# Interface mutations in a minibinder against a GyrI-like protein

The binder covers a surface of the GyrI-like domain-containing protein from Demequina that combines a proline-rich loop, one face of a helix, and a second loop with exposed polar groups. The binder itself is a helical minibinder of 77 residues. All structures and effects on binding are computed predictions, plausible but not measured.

Target sequence: MQVQSRFVPQRDMAVIGREVLQPELEGFIRWAFTEIFDRLADAGYRTNGTTRDEPTYVIFHGPVTPDQSALVEVCVPFVGNVEDQGEITTKTEPEHHEAYLTVTKAGLDFPAILESYDAVAAWVNEHGEMLEELPSREVYVTEVPQAGPDDEVCDITFPYRPAD

Starting binder sequence: RRRALRRQLFFIYVYKAYYIIEEAKGADLEELELLREELEELFEEMEEEFPDEAEEVERQIKKFTRAFNNIEDRKRQ

In silico complex, binder last:
């Protein structure tokens, strides 16, 4: 696939963040999405699962390995007013441009995923500047458990400022 | 300072080093020599790309070098 660019409008997101090690990662992400979706569904702000038109986000603030933990934020966009509750907080991400590469379910595995990150980062360095305030993210566009290995499931994404 | 930007690119290098260590666990001695060369090349790139993060880069290099040496020592007994 080729790296592409898009404009993203301002988004409000419900967020759960936690410092995790690699063995805890999958369980944390799955639990966090369930908690957020339950909260948003109860409030009537988001009742659909993950689609390309209504994506979900995972943001890594450092390497997550068997012996190095980092903050991981699980984020679900919504429309409406949601108050912080329990571990769920909210944030607003401003409008921005982002570069992305769509990967299949198989493409999420190591080491293939690293080539995707490299490709997007290289593209941004040629076409603009990465933003400090908006970290790279995995943007999920389908329900990964139900996907086949060749199904497109995620955009490896770097927010950036395009060059003039 | 652009620490947030550099930290995200830095993670890619850390993950690449971890992948090399994982491959080394199953490698024979011939493959192990190739993997050491790959790891050392990665370290040179890390030092070049992250001059403002030299302490953290050195810490990661020492960690992965020790891990690799332990694997190699076990295989060469």
């Amino acid at each position: 696939m080729q790296v592409q660019s898009r404009f993203v409008p301002q988004r409000d997101m419900a967020v759960i963040g936690r410092e995790v090690l690699q063995p805890e990662l999958e369980g944390f992400i799955r639990w966090a999405f369930t908690e957020i979706f339950d909260r948003l569904a109860d409030a009537g702000y988001r009742t659909n699962g993950t689609t390309r038109d209504e994506p979900t986000y995972v943001i890594f603030h450092g390497p997550v390995t068997p012996d190095q933990s980092a903050l991981v934020e699980v984020c679900v966009p919504f429309v409406g007013n949601v108050e912080d509750q329990g571990e769920i907080t909210t944030k607003t991400e401003p409008e921005h441009h982002e570069a992305y590469l769509t990967v299949t379910k198989a493409g999420l595995d190591f080491p293939a995923i690293l080539e995707s990150y490299d490709a997007v980062a290289a593209w941004v360095n040629e076409h603009g500047e990465m933003l400090e305030e908006l970290p790279s993210r995995e943007v999920y566009v389908t329900e990964v458990p139900q996907a086949g290995p060749d199904d497109e499931v995620c955009d490896i994404t770097f927010p950036y400022r395009p060059a003039d | 300072r652009r620490r947030a930007l550099r930290r995200q690119l830095f993670f890619i290098y850390v993950y690449k080093a971890y992948y090399i260590i994982e491959e080394a666990k199953g490698a024979d001695l011939e493959e192990l020599e190739l993997l050491r060369e790959e790891l050392e090349e990665l370290f040179e790139e890390m030092e070049e790309e992250f001059p403002d993060e030299a302490e953290e880069v050195e810490r990661q290099i020492k960690k992965f070098t020790r891990a690799f040496n332990n694997i190699e020592d076990r295989k060469r007994q």

Binder helix 1 supplies most of the starting interface, while helix 3 reaches target D67 and Q68. Each mutant is made from, and compared with, the best design so far, called the incumbent. Mutations always refer to binder residues.

## The target helix and the proline-rich loop

The I12Y/Y19D mutant changes helix 1 residues that rest against target Y117 and P111, respectively. When it is modeled, the complex is destabilized, and the starting design remains the incumbent. The mutant cannot be placed reliably on the target, so no contacts explain the result. Crowding at position 12 and loss of an aromatic surface at position 19 are both possible causes.

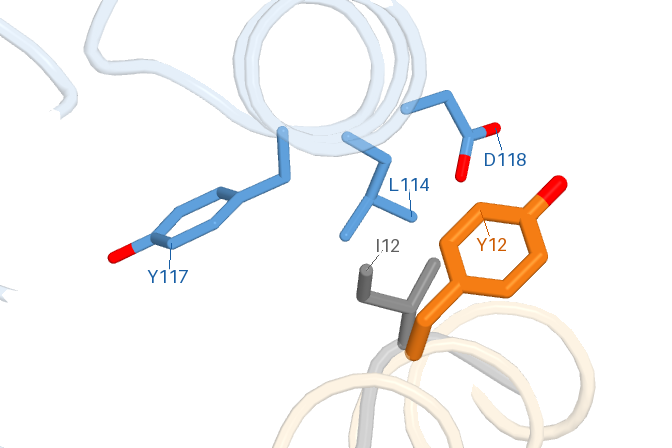
I12Y is shown near target L114, Y117 and D118, with the mutant superimposed on the earlier pose, the old side chain gray, the new one orange and target residues blue. In every panel, a dashed line is a polar contact in that particular model; a bond that most other predictions lack is treated as absent in the text.

F11I replaces a helix 1 ring that lies along target H61, G62 and P63. Relative to the incumbent, it seems to leave predicted complex formation unaffected and is not kept. Isoleucine still meets target G62 and P63, suggesting that the ring's contact with H61 adds little.

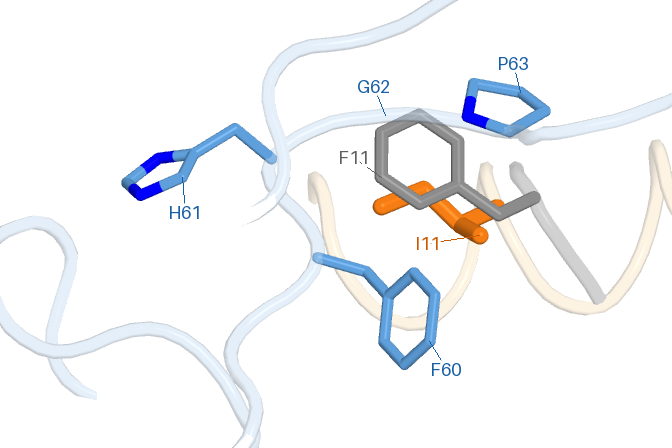
F11I is shown beside target F60, H61, G62 and P63.

K63L removes the helix 3 lysine that forms a salt bridge with target D67. The predicted consequence is preserved binding, and the incumbent stands. Leucine only grazes target Q68. Elsewhere, binder R6 and Y18 gain contacts with target M130 and F110, while binder A4 and L5 lose theirs with target E132 and M130. The salt bridge appears dispensable, as solvent-exposed charge pairs often are.

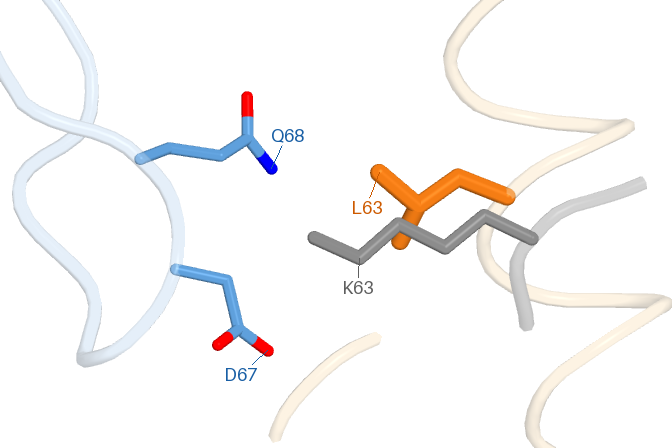
K63L is shown with target D67 and Q68.

I12L/Q60E alters the isoleucine against target Y117 and the helix 3 glutamine that hydrogen-bonds to target Q68. Predicted affinity probably stays level with the incumbent, and neither mutation is retained. Binder L12 keeps the Y117 contact, as expected of a similar aliphatic residue. Binder E60 scarcely reaches Q68, but binder K63 trades its salt bridge for a hydrogen bond to that residue, which may compensate.

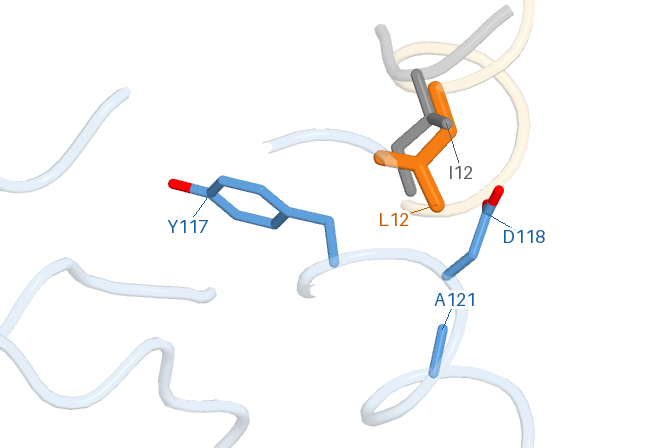
I12L is shown facing target Y117, D118 and A121.

## Helix 1 between the target loops

R3M changes an arginine near the start of helix 1 that only brushes target E132. When it is modeled, the complex is unaffected, and the mutation is set aside. Methionine finds no consistent partner, so the exchange presumably costs and adds little.

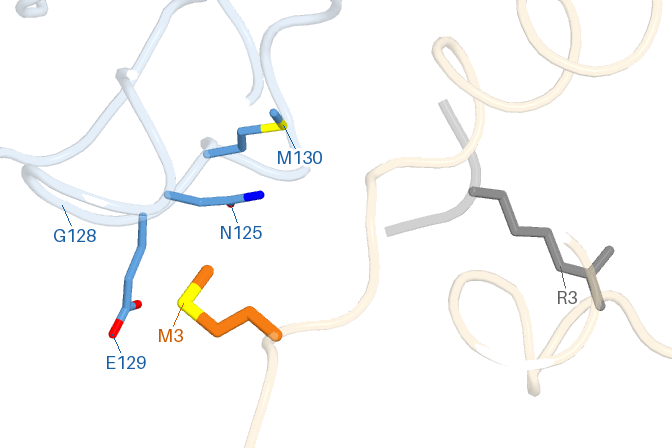
R3M is shown near target N125, E129 and M130, with the old binder superimposed on the new pose.

F11M puts a flexible side chain in place of the ring along target H61, G62 and P63. Predicted complex formation seems unchanged, and the starting design is still the incumbent. Methionine lies against target F60, G62 and P63. Together with F11I, this suggests that these hydrophobic residues are roughly interchangeable here.

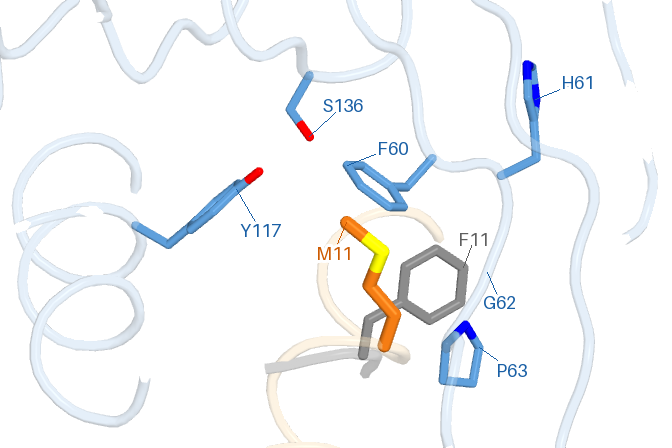
F11M is shown among target F60 to P63, Y117 and S136.

Q8T/Y15W changes helix 1 opposite both loops. Binder Q8 touches target P135 and hydrogen-bonds to the backbone and side chain of target S136. Binder Y15 contacts target P63, T65, F110 and L114 and hydrogen-bonds to the V64 backbone. The predicted consequence is strengthened binding, and this mutant becomes the incumbent.

Binder T8 preserves the bonding to S136 and exchanges target P135 for F158. Binder W15 retains the V64 bond and gives up target T65 while reaching F60 and Y117. The larger indole plausibly fills this hydrophobic patch better while still donating a hydrogen bond, but the gain cannot be assigned to either mutation alone.

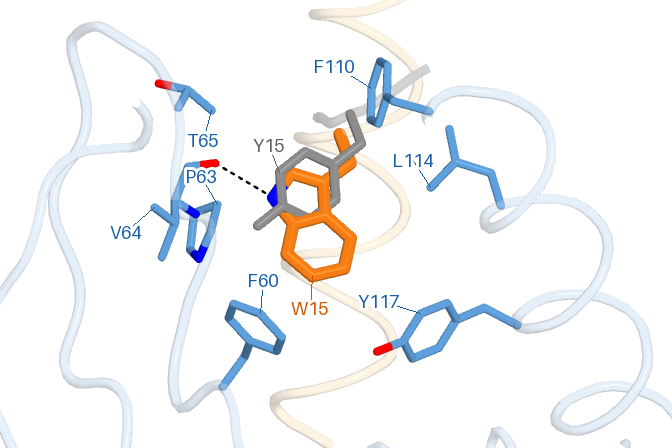
Y15W is shown among target F60, P63, V64, F110, L114 and Y117.

R6N/V14I changes helix 1 residues that lean on target M130 and P63, respectively. Predicted affinity probably matches that of the incumbent, and neither change is carried forward. Binder N6 has no lasting target contact, while I14 stays on target P63. The arginine contact therefore seems minor, and the added carbon at position 14 finds no new partner.

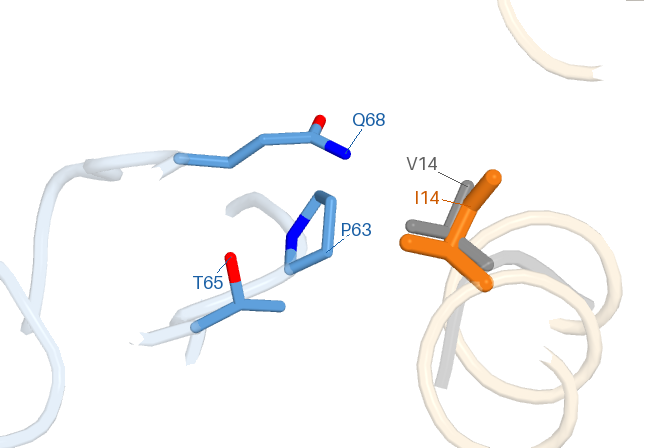
V14I is shown beside target P63, T65 and Q68.

F11K introduces a charge where the incumbent's ring spans target F60 through P63. When it is modeled, the complex is stabilized, and F11K joins Q8T/Y15W in the incumbent. Lysine remains against target F60, G62 and P63 and adds hydrogen bonds to the F60 backbone and to S136. Its hydrocarbon stem probably substitutes for the ring, while its amine satisfies acceptors that phenylalanine, isoleucine and methionine cannot.

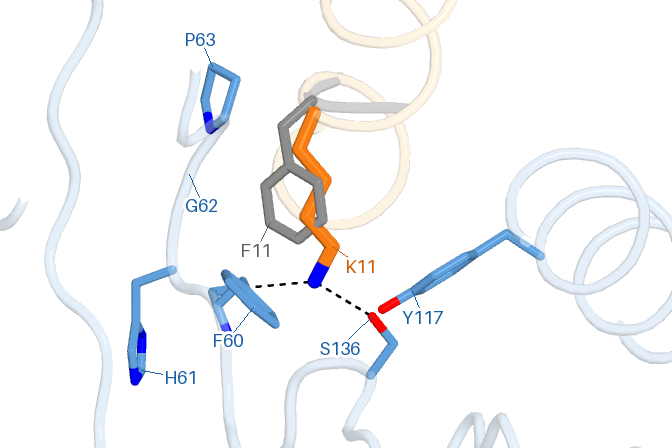
F11K is shown among target F60 to P63, Y117 and S136.

T8E replaces the threonine that hydrogen-bonds to target S136 and touches F158. Relative to the incumbent, it seems to favor complex formation in the model and is adopted. Glutamate keeps the bonds to the S136 backbone and side chain and lies against target M130, S136 and F158, while binder L9 loses contact with M130. The longer side chain may fit this site more fully, and its charge may complement binder K11, about a helical turn away.

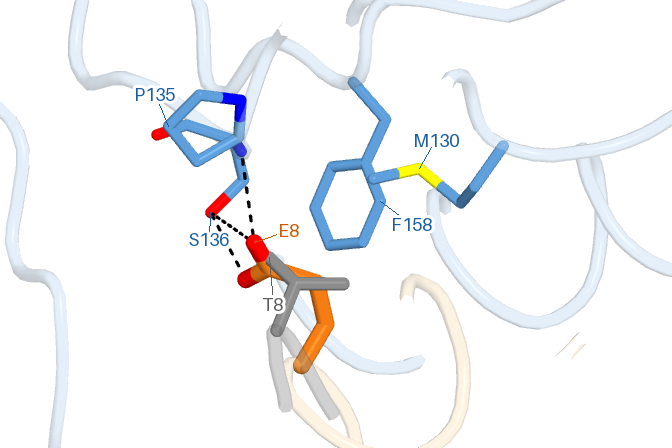
T8E is shown with target M130, P135, S136 and F158.

## The target helix and the interface margins

W15Y/Q60M restores tyrosine where tryptophan contacts target F60, P63, L114, Y117 and the V64 backbone, and replaces the glutamine bonded to target Q68. The predicted consequence is greatly weakened binding, so the incumbent is retained.

Tyrosine keeps the V64 hydrogen bond and touches target P63, F110 and L114, but not F60 or Y117. Binder K11 also loses its packing against target F60, and binder M60 hardly meets target Q68. A less completely filled aromatic patch is a likely cause, since the earlier mutant containing Q60E tolerates loss of the glutamine, although Q60M may contribute.

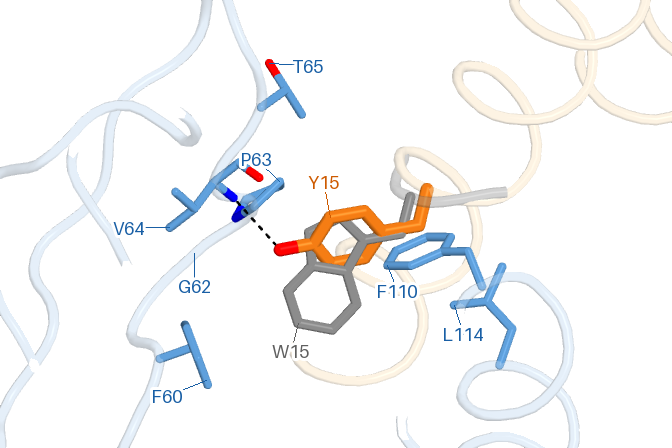
W15Y is shown among target F60, P63, V64, F110 and L114.

R2K/I12H alters an arginine in marginal contact with target N125 and the isoleucine on target Y117. Predicted affinity probably sinks far below the incumbent, and the pair is discarded. Binder K2 has no stable partner, and H12 leaves target Y117 to hydrogen-bond with D118. Among other shifts, binder L5 loses target N125, and binder R7 exchanges its salt bridge to target E132 for contacts with L131 and P135.

Position 12 may need an aliphatic residue, which would fit the mutants containing leucine and tyrosine as well. None of these mutants changes that position alone, however.

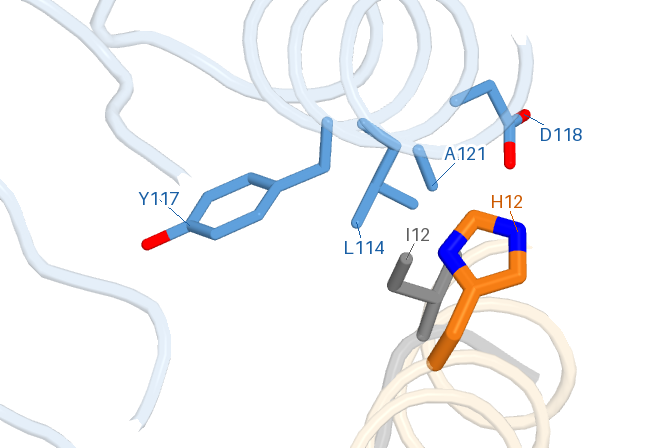
I12H is shown facing target L114, Y117, D118 and A121.

R1L changes the binder's first residue, which precedes helix 1 and skims target M130. When it is modeled, the complex is unaffected, and the incumbent stays. Leucine makes only glancing contact with target E129, so this position is probably too peripheral to matter much.

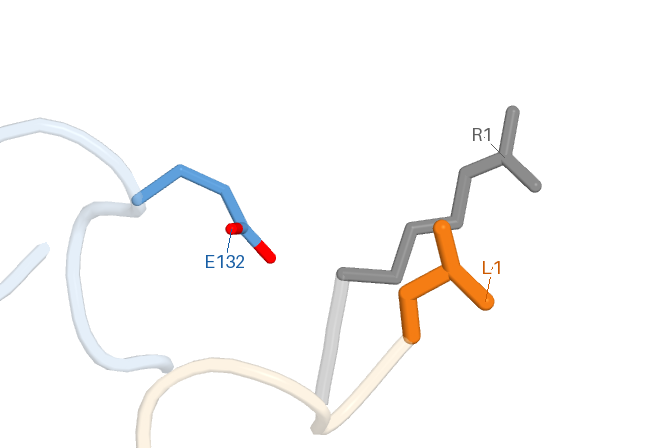
R1L is shown with target E132.

Y19L replaces the helix 1 tyrosine that now rests on target F110. Relative to the incumbent, it seems to disfavor predicted complex formation and is dropped. Leucine loses F110 and only just reaches target P111. Binder R7 again trades target E132 for L131 and P135, and binder F10 picks up target P63. The shorter side chain probably cannot reproduce the aromatic contact, consistent with the outcome of the mutant containing Y19D.

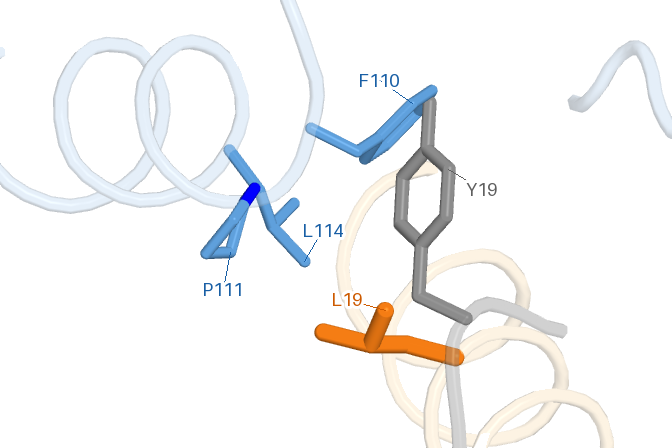
Y19L is shown near target F110, P111 and L114.

## The surface around target P63

V14R places a long, charged side chain where valine sits against target P63. The predicted consequence is preserved binding, and the incumbent is unchanged. Arginine still touches P63, presumably through its hydrocarbon stem. Binder K11 loses packing against target F60 and P63, and binder W15 loses its hydrogen bond to target V64. New contacts from W15 to target G62 and V64, and from binder L5 to target F158, may offset those losses.

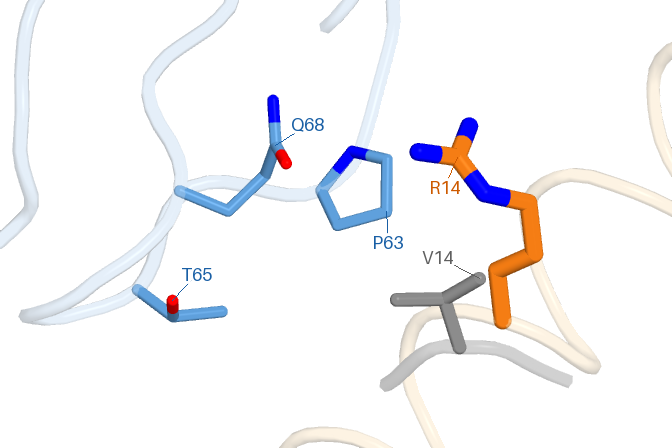
V14R is shown beside target P63, T65 and Q68.

V14T exchanges a methyl for a hydroxyl on the same valine against target P63. Predicted affinity probably falls below the incumbent, so valine stays. Threonine maintains the contact, but binder W15 loses target Y117 while gaining packing against V64, and binder K63 gains a hydrogen bond to target Q68. Unlike isoleucine or arginine, threonine holds a polar group close to the helix, where it may suit the nonpolar proline ring poorly.

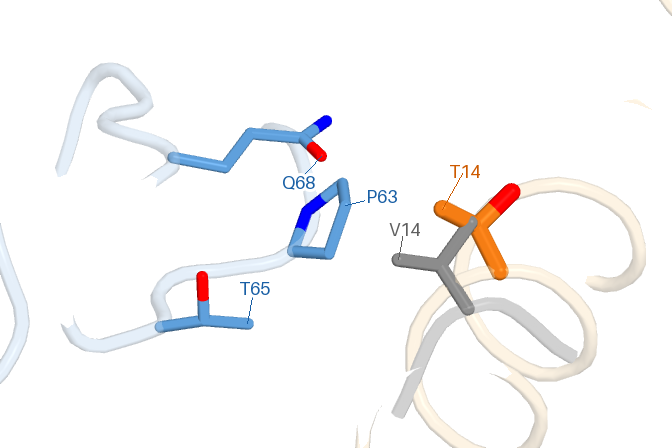
V14T is shown beside target P63, T65 and Q68.

K11Q substitutes a neutral amide for the lysine that lies along target F60, G62 and P63 and hydrogen-bonds to F60 and S136. When it is modeled, the complex is strongly destabilized, and lysine is kept. Glutamine touches only target G62 and P63 and forms neither bond. Binder L5 and R7 also lose target N125 and E132. Glutamine probably lacks the reach and charge needed to link target F60 with S136.

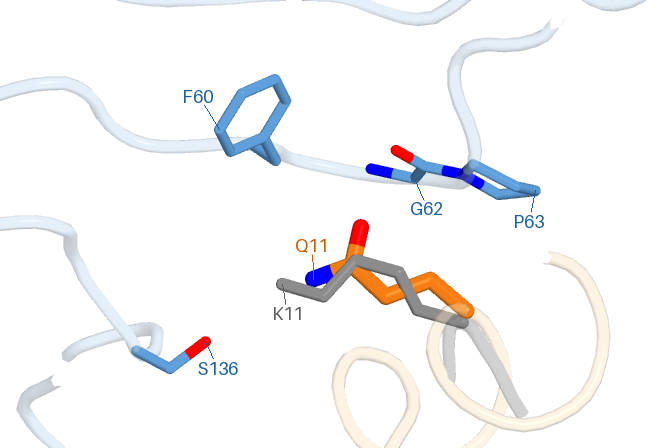
K11Q is shown with target F60, G62, P63 and S136.

## The interface as a whole

The best design carries Q8E/F11K/Y15W relative to the start. It is predicted to bind far better than the starting design, and its interface is modeled with confidence.

Final binder sequence: RRRALRRELFKIYVWKAYYIIEEAKGADLEELELLREELEELFEEMEEEFPDEAEEVERQIKKFTRAFNNIEDRKRQ

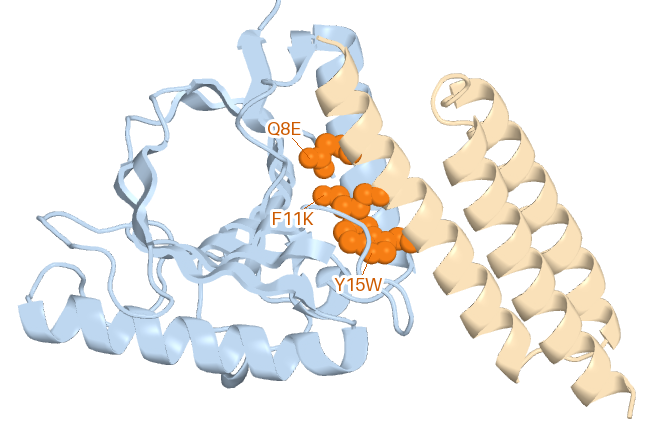
The final complex is shown with the target pale blue, the binder pale orange and the side chains that differ from the start as orange spheres.

The predictions favor a binder whose first helix combines hydrophobic packing with hydrogen bonds to the target backbone, chiefly through positions 8, 11 and 15. Glutamate at 8 bonds to target S136 while lying against M130 and F158. Lysine at 11 links target F60 and S136, outperforming the hydrophobic residues tried and, by a large margin, glutamine. Tryptophan at 15 covers target F60, P63, L114 and Y117 and bonds to V64, although its advantage over tyrosine is inferred from double mutants.

Around this core, the predictions favor an aliphatic residue at binder position 12 against target Y117, a nonpolar side chain or stem at 14 against target P63, and tyrosine at 19 against target F110. They argue against threonine at 14 and leucine at 19 and, less directly, against polar rings at 12 and aspartate at 19. The mutations tried at binder positions 1, 3, 6 and 63 bring no predicted gain or loss, which suggests that these margins leave more freedom in the choice of side chain.